# Antibody variants against the ribonuclease VapC

The target is the bacterial ribonuclease VapC: MNYLLDTNICIHYFKGQFALKEKVEKAGFENFAISEITLAELIYGAEKSQKVEKNLQVVEEFADKIKILPILPCLKIYGKEKARLKSIGKTVGDLDLFIGSTAIANNMIMVTRNIREFERMGGITVENWID

The starting antibody Fv, numbered sequentially along each chain: VH: QVQLVQSGAEVKKPGASVKVSCKGSGYLFFLFAMHWVRQAPGQRLEWIGEIRPIYGATKYNQKFKGRVTLTVDISASTAYMELSSLRSEDTAVYYCARRGIGRALGIWGQGTLVTVSS VL: DVVMTQSPLSLPVTPGEPASISCRSSQSLLDSDGNNYLNWYLQKPGQSPQLLIYGASNRASGVPDRFSGSGSGTDFTLKISRVEAEDVGVYYCMQSLHYPYTFGQGTKVEIK

Predicted starting complex, target first:
């Protein structure tokens, strides 16, 4: 299991954009995970949408196929990185800190379009599969 | 692995109620709709209803005319089906099944035999 | 309620021969999303139903490739290219587009 997908990558994947379905299939779906935080954001996105039931079905089917990682193992990393980043004036939003800390705790590559935000975290490896 | 484990067989008299439990494991219980289906001896499968655990939202087959109540206990990862005012024709095996891909019922419990006899 | 009609209701087979089961619905099962909400199940003797086919034509995980589904709208077919002894049981089609969900009568497949 090599790659953690952020929320925006998942949304692009659902929309069939940027050849993400092909890239994920080539790398093997078993090598991907999402954080519980990403799952929560996907549920929120479905709930606020014009087609709630259909979009919840998309999230259900995705969650049944992909590994979902808990945030409890990343809490020490989250606290240390948040304090460090605040002390140097380079804050990262809490949801992204949890997601990035999950990637670090599990030795995974963070797949995101938002390279600059995640790069602020120590010990993270980041890849942009869109641009 | 995803599993659904149901409570044991029940024998009831006409007019009583029965409550069957279905414990889910190996998946995020709150996210997936739980369905209930029964099968009377020698008959086809018959859909009873569904419950979406996150909101407790239910849909029922009107055939049961308000005799069925579906509930969940998310903290116990358990769904319940209660059927009241039992009749001899309610004798059946009752299944829980989790909805999955394509709105199919992909994972089934082992079944619970409910016998209604005087 | 959507009525699901299976044919035949009894299907004796010789191992190694093909088998075909028809399912017809009283309403279209093709949704505006382009998907057919027609599913096939096998209930082996003494067991719970198991999913074989979803979306009219997609095999569920672990289902042998001798099972295939086809059809759209109101007419659907399940085929077994070479029946094996382990394939005996009752086959059900089910629609999951319209509430209440409804099943066909079942097709009993048995070795003659």
């Amino acid at each position: 299991m090599n790659y953690l997908l952020d929320t925006n990558i998942c949304i692009h994947y659902f929309k069939g954009q940027f050849a993400l379905k092909e890239k994920v299939e080539k790398a093997g779906f078993e090598n991907f995970a999402i954080s519980e935080i990403t799952l929560a954001e996907l549920i929120y996105g479905a709930e606020k949408s014009q087609k709630v039931e259909k979009n919840l079905q998309v999230v259900e089917e995705f969650a049944d196929k992909i590994k979902i990682l808990p945030i409890l193992p990343c809490l020490k990393i989250y606290g240390k990185e948040k304090a460090r980043l605040k002390s140097i004036g380079k804050t990262v939003g809490d949801l992204d800190l949890f997601i990035g800390s999950t990637a670090i705790a599990n030795n995974m590559i963070m797949v995101t379009r938002n390279i600059r935000e995640f790069e602020r975290m120590g010990g993270i490896t980041v890849e942009n599969w869109i641009d | 692995q995803v599993q659904l484990v149901q409570s044991g067989a029940e024998v009831k008299k006409p007019g009583a109620s029965v409550k069957v439990s279905c414990k889910g494991s190996g998946y995020l219980f709150f996210l997936f709709a739980m369905h209930w289906v029964r099968q009377a001896p020698g008959q086809r499968l018959e859909w009873i209803g569904e419950i979406r655990p996150i909101y407790g939202a239910t849909k029922y087959n009107q055939k049961f005319k308000g005799r069925v109540t579906l509930t969940v206990d998310i903290s116990a990862s358990t769904a319940y089906m209660e059927l009241s005012s039992l009749r001899s024709e309610d004798t059946a095996v009752y299944y829980c099944a989790r909805r999955g891909i394509g709105r199919a019922l992909g994972i089934w419990g082992q079944g619970t035999l409910v016998t209604v006899s005087s | 309620d959507v009525v699901m009609t299976q044919s035949p209701l009894s299907l004796p087979v010789t191992p190694g021969e093909p088998a075909s089961i028809s399912c017809r619905s009283s309403q279209s099962l093709l949704d505006s999303d382009g998907n057919n909400y027609l599913n096939w199940y096998l209930q082996k003797p003494g067991q719970s139903p198991q999913l074989l086919i979803y979306g009219a034509s997609n095999r569920a995980s672990g289902v042998p490739d001798r099972f295939s589904g086809s059809g759209s709208g109101t007419d659907f077919t399940l085929k077994i290219s070479r029946v094996e002894a382990e394939d005996v049981g009752v086959y059900y089609c089910m629609q999951s587009l319209h509430y209440p969900y409804t099943f066909g009568q079942g097709t009993k497949v048995e070795i003659k």

All structures and binding effects described here are predicted by computation, and none has been measured.

## Round 1: heavy-chain F32Y/I101L

For the heavy-chain F32Y/I101L variant, predicted binding persists essentially unchanged. In CDR-H1, Phe32 rests against the target's Glu60 and Asp64. Tyrosine keeps that packing and adds hydrogen bonds to their backbones and to the Asp64 side chain. In CDR-H3, Leu101 lies against the target's Glu61, as Ile101 does. The added bonds bring the pair no net gain, so the starting design remains the incumbent, the design to which the next swaps are applied.

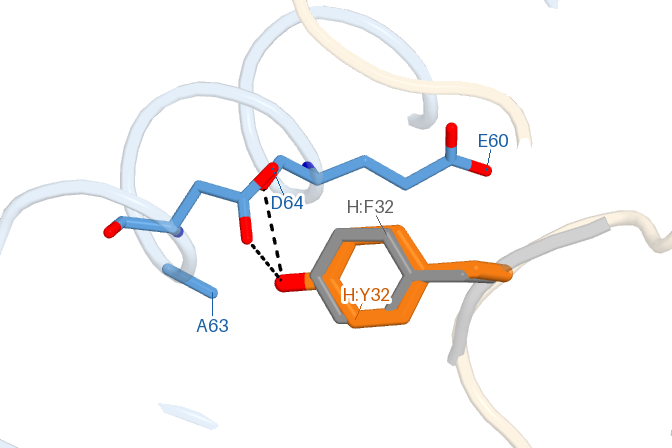
Heavy-chain F32Y beside the target's Glu60, Ala63 and Asp64, with the old side chain gray, the new one orange and target residues blue. Each close-up shows one of several predicted models, with close polar atoms joined by dashes; the discussion ignores those that don't recur across predictions.

## Round 2: heavy-chain I101A

In a word, the prediction for heavy-chain I101A is worse. Ile101 leans on the target's Glu61, whereas the alanine variant cannot be placed reliably. A methyl group is probably too small to cover the hydrocarbon stem of that glutamate.

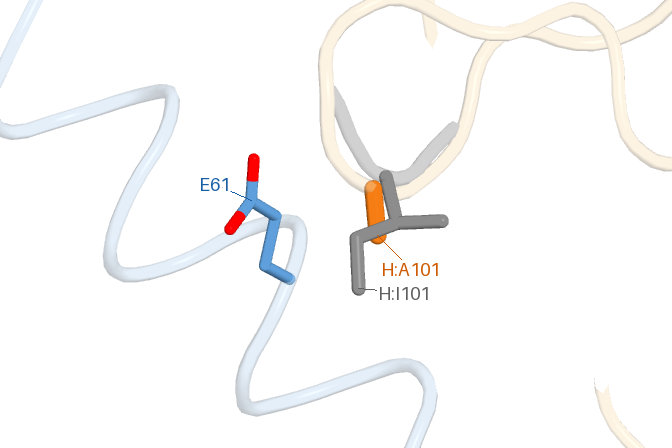
Heavy-chain I101A beside the target's Glu61.

## Round 3: heavy-chain F32R

Heavy-chain F32R versus the incumbent, in predicted binding: a large advantage to the incumbent. Arginine might seem a natural partner for the target's Glu60 and Asp64, yet no dependable complex emerges. Since both phenylalanine and tyrosine pack here, the site appears to value a flat ring above a complementary charge.

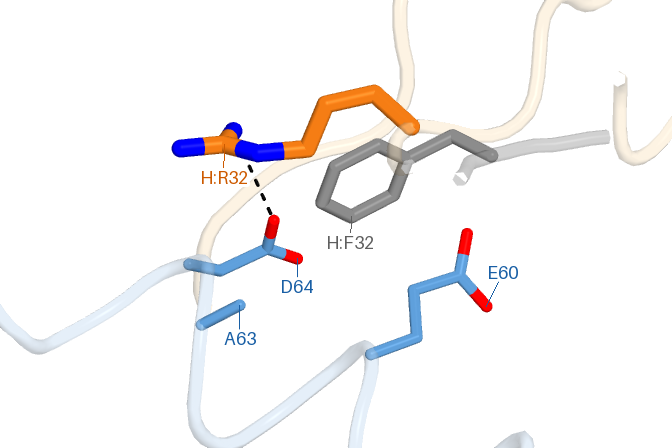
Heavy-chain F32R with the target's Glu60, Ala63 and Asp64.

## Round 4: heavy-chain L28A/I101D

For the heavy-chain L28A/I101D variant, binding is predicted to deteriorate sharply. Leu28 of CDR-H1 only grazes the target's Leu39 and Ile68, while Ile101 sits against its Glu61. The variant's position is uncertain. Repulsion between the new aspartate and Glu61 is a plausible cause, though neither swap is tested alone.

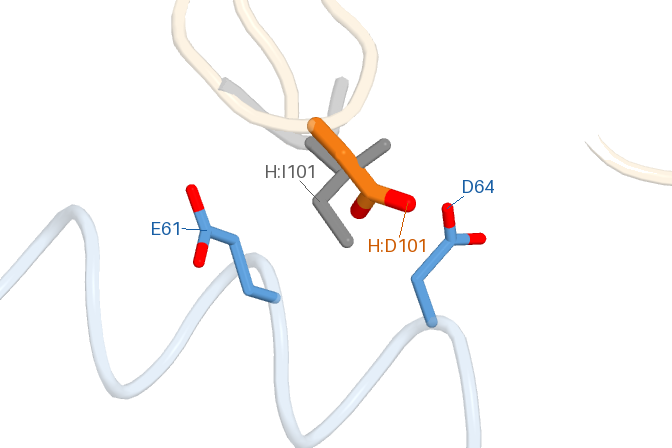
Heavy-chain I101D, laid onto the earlier design's pose, near the target's Glu61 and Asp64.

## Round 5: heavy-chain F32Y/R52K

Summed up briefly, the forecast for heavy-chain F32Y/R52K is far worse. In the incumbent, Arg52 of CDR-H2 forms salt bridges with the target's Glu53 and Glu60, and heavy-chain Phe32 also touches Glu60. The variant finds no convincing binding mode. Because Tyr32 is tolerated in round 1, suspicion falls on the shorter reach of lysine, but the swaps may act together.

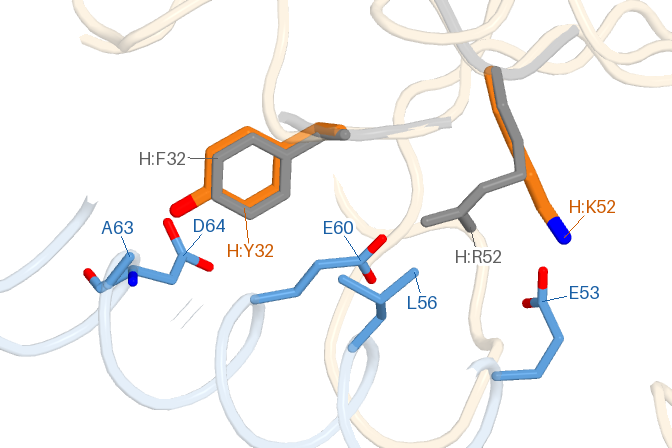
Heavy-chain F32Y/R52K, laid onto the earlier design's pose, with the target's Glu53, Leu56, Glu60, Ala63 and Asp64.

## Round 6: heavy-chain A33K

Heavy-chain A33K versus the incumbent, in modelled binding: a large advantage to the variant. Ala33 of CDR-H1 scarcely reaches the target's Glu60, whereas lysine extends to a salt bridge with its Glu53. The gain probably comes from giving a nearly idle position a positive charge opposite an acidic helix. The A33K variant becomes the incumbent.

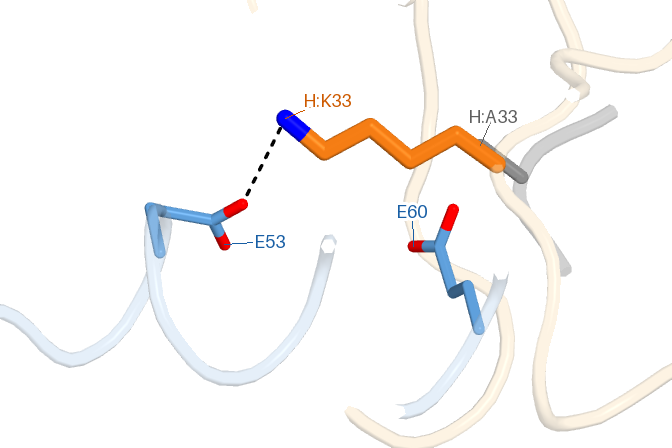
Heavy-chain A33K with the target's Glu53 and Glu60.

## Round 7: heavy-chain G102P

For the heavy-chain G102P variant, computed binding deteriorates severely. The backbone of Gly102 in CDR-H3 hydrogen-bonds to the target's Glu61. Proline has no amide hydrogen to donate and restricts the shape of the loop, and either property could explain why the variant has no well-defined placement.

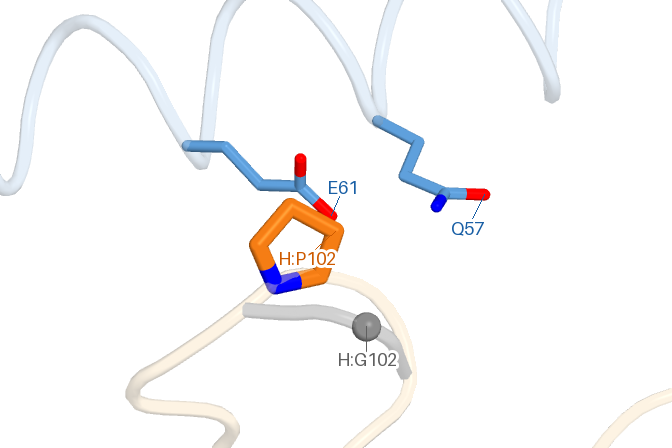
Heavy-chain G102P, laid onto the earlier design's pose, near the target's Gln57 and Glu61.

## Round 8: light-chain Y37V

The one-word prediction for light-chain Y37V is worse. Tyr37 of CDR-L1 hydrogen-bonds to the target's Lys54, while the short, nonpolar valine makes no lasting contact. The salt bridge from light-chain Asp31 to Lys54 also disappears, suggesting that the tyrosine helps hold the lysine in place. An unfavorable approach of heavy-chain Arg103 to Lys54 is relieved, but apparently this does not compensate.

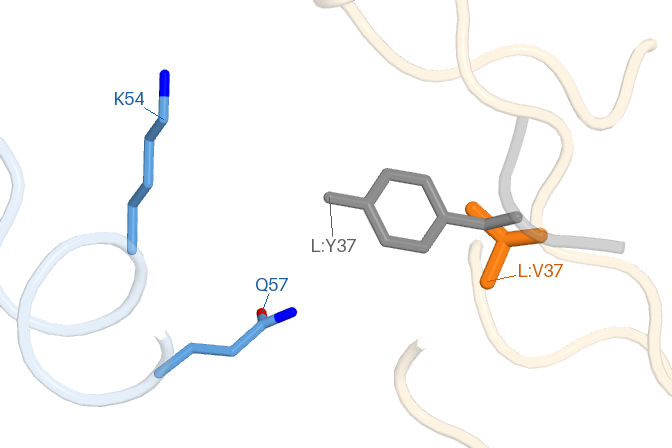
Light-chain Y37V with the target's Lys54 and Gln57.

## Round 9: heavy-chain K33H/I101K

Set against heavy-chain K33H/I101K, the incumbent holds a wide predicted advantage. Histidine, shorter than Lys33 and mostly uncharged, gives up the salt bridge and merely brushes the target's Glu53 and Glu60. Lys101 still lies against the target's Glu61 but forms no salt bridge with it. Elsewhere, heavy-chain Arg52 loses its bridge to Glu60, and light-chain Tyr37 its bond to Lys54. The damage cannot be assigned to either swap alone.

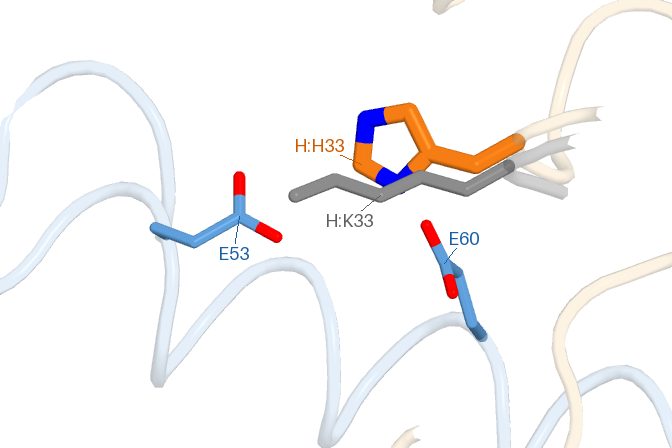
Heavy-chain K33H with the target's Glu53 and Glu60.

## Round 10: heavy-chain R52K

For the heavy-chain R52K variant, binding is expected to deteriorate. In the incumbent, Arg52 bridges the target's Glu53 and Glu60 and rests on its Leu56. Lysine retains only the Glu53 bridge. With charge unchanged, the difference probably lies in arginine's broad guanidinium group, which can span partners that a compact amine cannot.

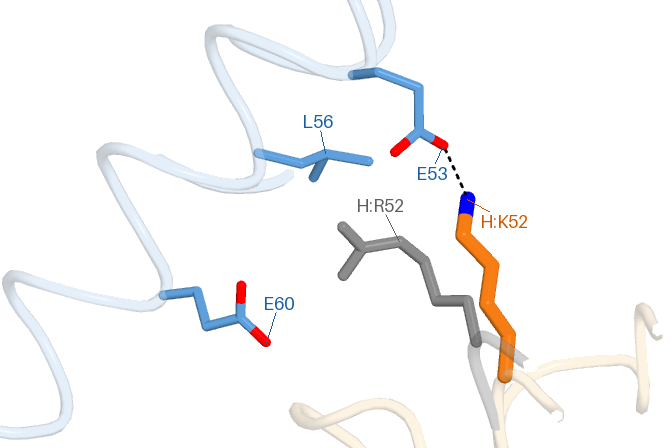
Heavy-chain R52K with the target's Glu53, Leu56 and Glu60.

## Round 11: heavy-chain I101D/light-chain Y37L

In short, heavy-chain I101D/light-chain Y37L is predicted to be far worse. The first swap puts an acid where isoleucine meets the target's Glu61, and the second removes the hydroxyl that bonds to its Lys54. Both could contribute, but the modelled complex is too uncertain to show how.

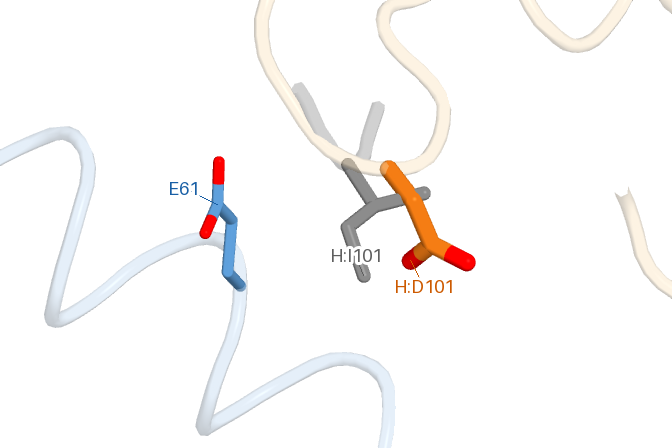
Heavy-chain I101D, laid onto the earlier design's pose, beside the target's Glu61.

## Round 12: light-chain D31P/Y37D

Light-chain D31P/Y37D versus the incumbent, in computed binding: a large advantage to the incumbent. In CDR-L1, Asp31 holds the target's Lys54 by a salt bridge and Tyr37 by a hydrogen bond. The variant has no trustworthy orientation. The new aspartate may be too short to replace these contacts, and proline may distort the loop.

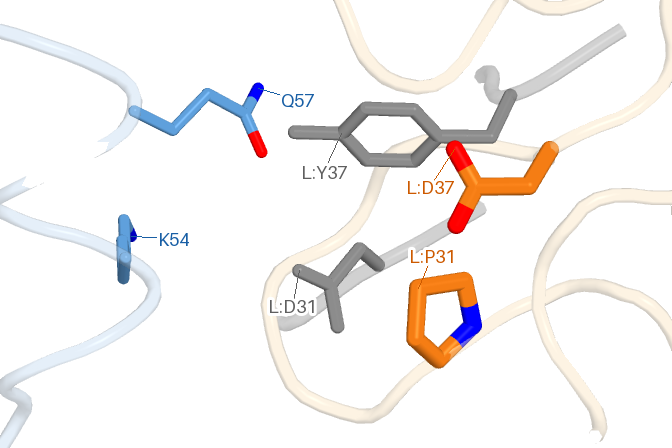
Light-chain D31P/Y37D with the target's Lys54 and Gln57.

## Round 13: heavy-chain R52K/G102D

For the heavy-chain R52K/G102D variant, predicted binding deteriorates steeply. Arg52 engages the target's Glu53, Leu56 and Glu60, and the Gly102 backbone its Glu61, but the contacts of their replacements cannot be read reliably. R52K alone carries a smaller predicted cost, so aspartate probably adds to the harm, perhaps by crowding the loop or repelling Glu61.

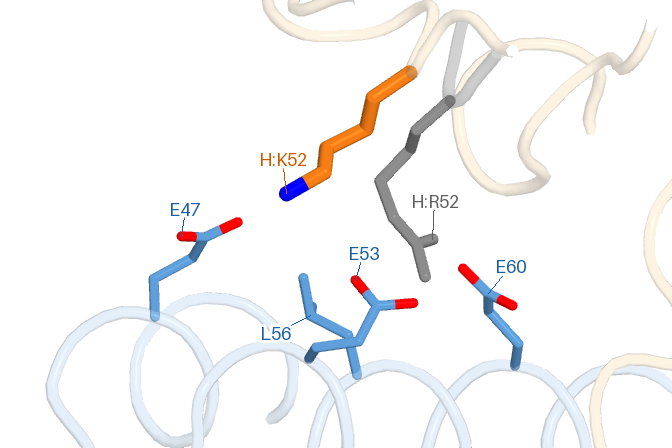
Heavy-chain R52K with the target's Glu47, Glu53, Leu56 and Glu60.

## Round 14: heavy-chain K33S/Y55R

In a word, the prediction for heavy-chain K33S/Y55R is better. Tyr55 of CDR-H2 touches and hydrogen-bonds to the target's Glu47. Arginine instead forms salt bridges with Glu47 and Glu53 while lying along Glu47, Val52 and Leu56. At heavy-chain position 33, serine trades the Glu53 bridge for backbone and side-chain hydrogen bonds to Glu60. Arg55 may thus take over the role of Lys33, although the swaps are not tested separately.

Nearby packing also grows: heavy-chain Phe30, Leu31 and Phe32 gain the target's Ile43, Leu39 and Ala63, respectively. In exchange, Glu60 loses its contact with heavy-chain Leu31 and its bridge to Arg52, and Glu61 its bond to heavy-chain Gly102. This variant becomes the incumbent.

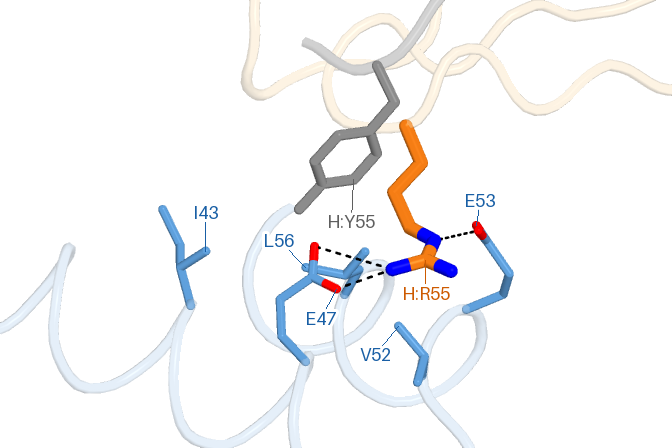
Heavy-chain Y55R with the target's Ile43, Glu47, Val52, Glu53 and Leu56.

## Round 15: heavy-chain F32Y

Heavy-chain F32Y versus the incumbent, in predicted binding: a large advantage to the incumbent. Phe32 nestles against the target's Glu60, Ala63 and Asp64, whereas tyrosine hydrogen-bonds to its Glu36 as the antibody shifts position. Heavy-chain Arg52 picks up Glu60 and Asp64, and Arg99 picks up Ala63, but heavy-chain Phe30 leaves Ile43 and Ser33 loses its bonds to Glu60. The hydroxyl tolerated in round 1, alongside I101L, may no longer fit the rearranged interface.

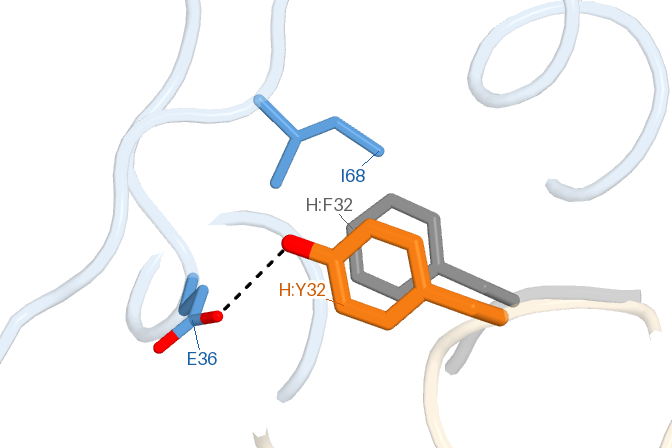
Heavy-chain F32Y, with the old binder laid onto the new pose, near the target's Glu36 and Ile68.

## Round 16: heavy-chain R103D

For the heavy-chain R103D variant, binding is predicted to deteriorate greatly. In the incumbent, Arg103 of CDR-H3 lies against the target's Gln57 and Glu61 and forms a salt bridge with the latter. Aspartate hydrogen-bonds to Gln57 but brings negative charge close to Glu61, the likely source of the penalty. Heavy-chain Arg52 regains its Glu60 bridge but loses its bond to the Glu53 backbone, and heavy-chain Ile101 no longer packs against Asp64.

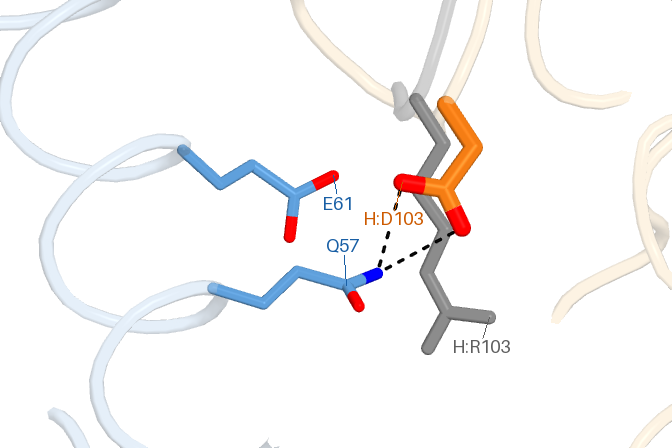
Heavy-chain R103D with the target's Gln57 and Glu61.

## What VapC wants from a binder

The best design comes from round 14 and differs from the start by heavy-chain A33S/Y55R. Its interface is modelled with confidence, and its predicted binding is far better than that of the starting Fv.

Its sequence: VH: QVQLVQSGAEVKKPGASVKVSCKGSGYLFFLFSMHWVRQAPGQRLEWIGEIRPIRGATKYNQKFKGRVTLTVDISASTAYMELSSLRSEDTAVYYCARRGIGRALGIWGQGTLVTVSS VL: DVVMTQSPLSLPVTPGEPASISCRSSQSLLDSDGNNYLNWYLQKPGQSPQLLIYGASNRASGVPDRFSGSGSGTDFTLKISRVEAEDVGVYYCMQSLHYPYTFGQGTKVEIK

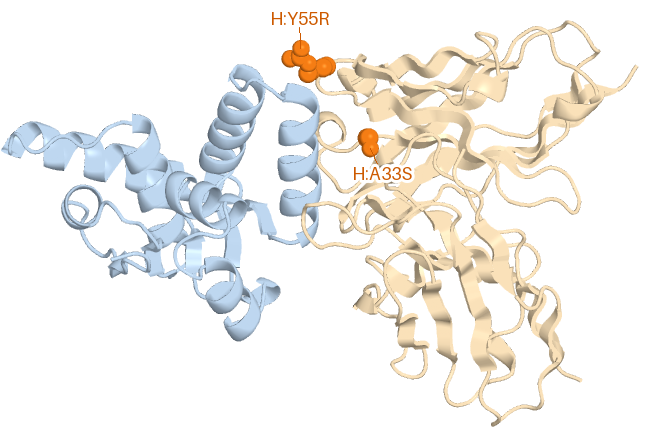
The whole final complex, with the target pale blue, the binder pale orange and the side chains of heavy-chain A33S/Y55R as orange spheres.

The predictions favor positive charge spread along the target's acidic helical face. Heavy-chain arginines supply it: Arg55 pairs with Glu47 and Glu53, Arg52 with Glu53, Arg99 with Glu60, Arg103 with Glu61, and Arg98 with Asp64. Heavy-chain position 33 does well with a polar side chain, either lysine or, alongside Arg55, serine.

They also favor nonpolar packing among the charges. Heavy-chain Phe30, Leu31 and Ile54 cover the target's Leu39, Ile43 and Leu56. Heavy-chain position 32 suits phenylalanine, and 101 a bulky aliphatic residue, which finally rests on the target's Asp64 and Lys65. Light-chain Tyr37 and Asp31 engage the target's Lys54 in earlier designs and are prudent to keep, although the final contacts come from the heavy chain.

The predictions argue against acids in the heavy chain at positions 101 to 103, proline at 102 and lysine at 52. Nor do they reward charge or hydrogen bonds at the expense of fit: at heavy-chain position 32, arginine fares badly in the starting design and tyrosine in the final one.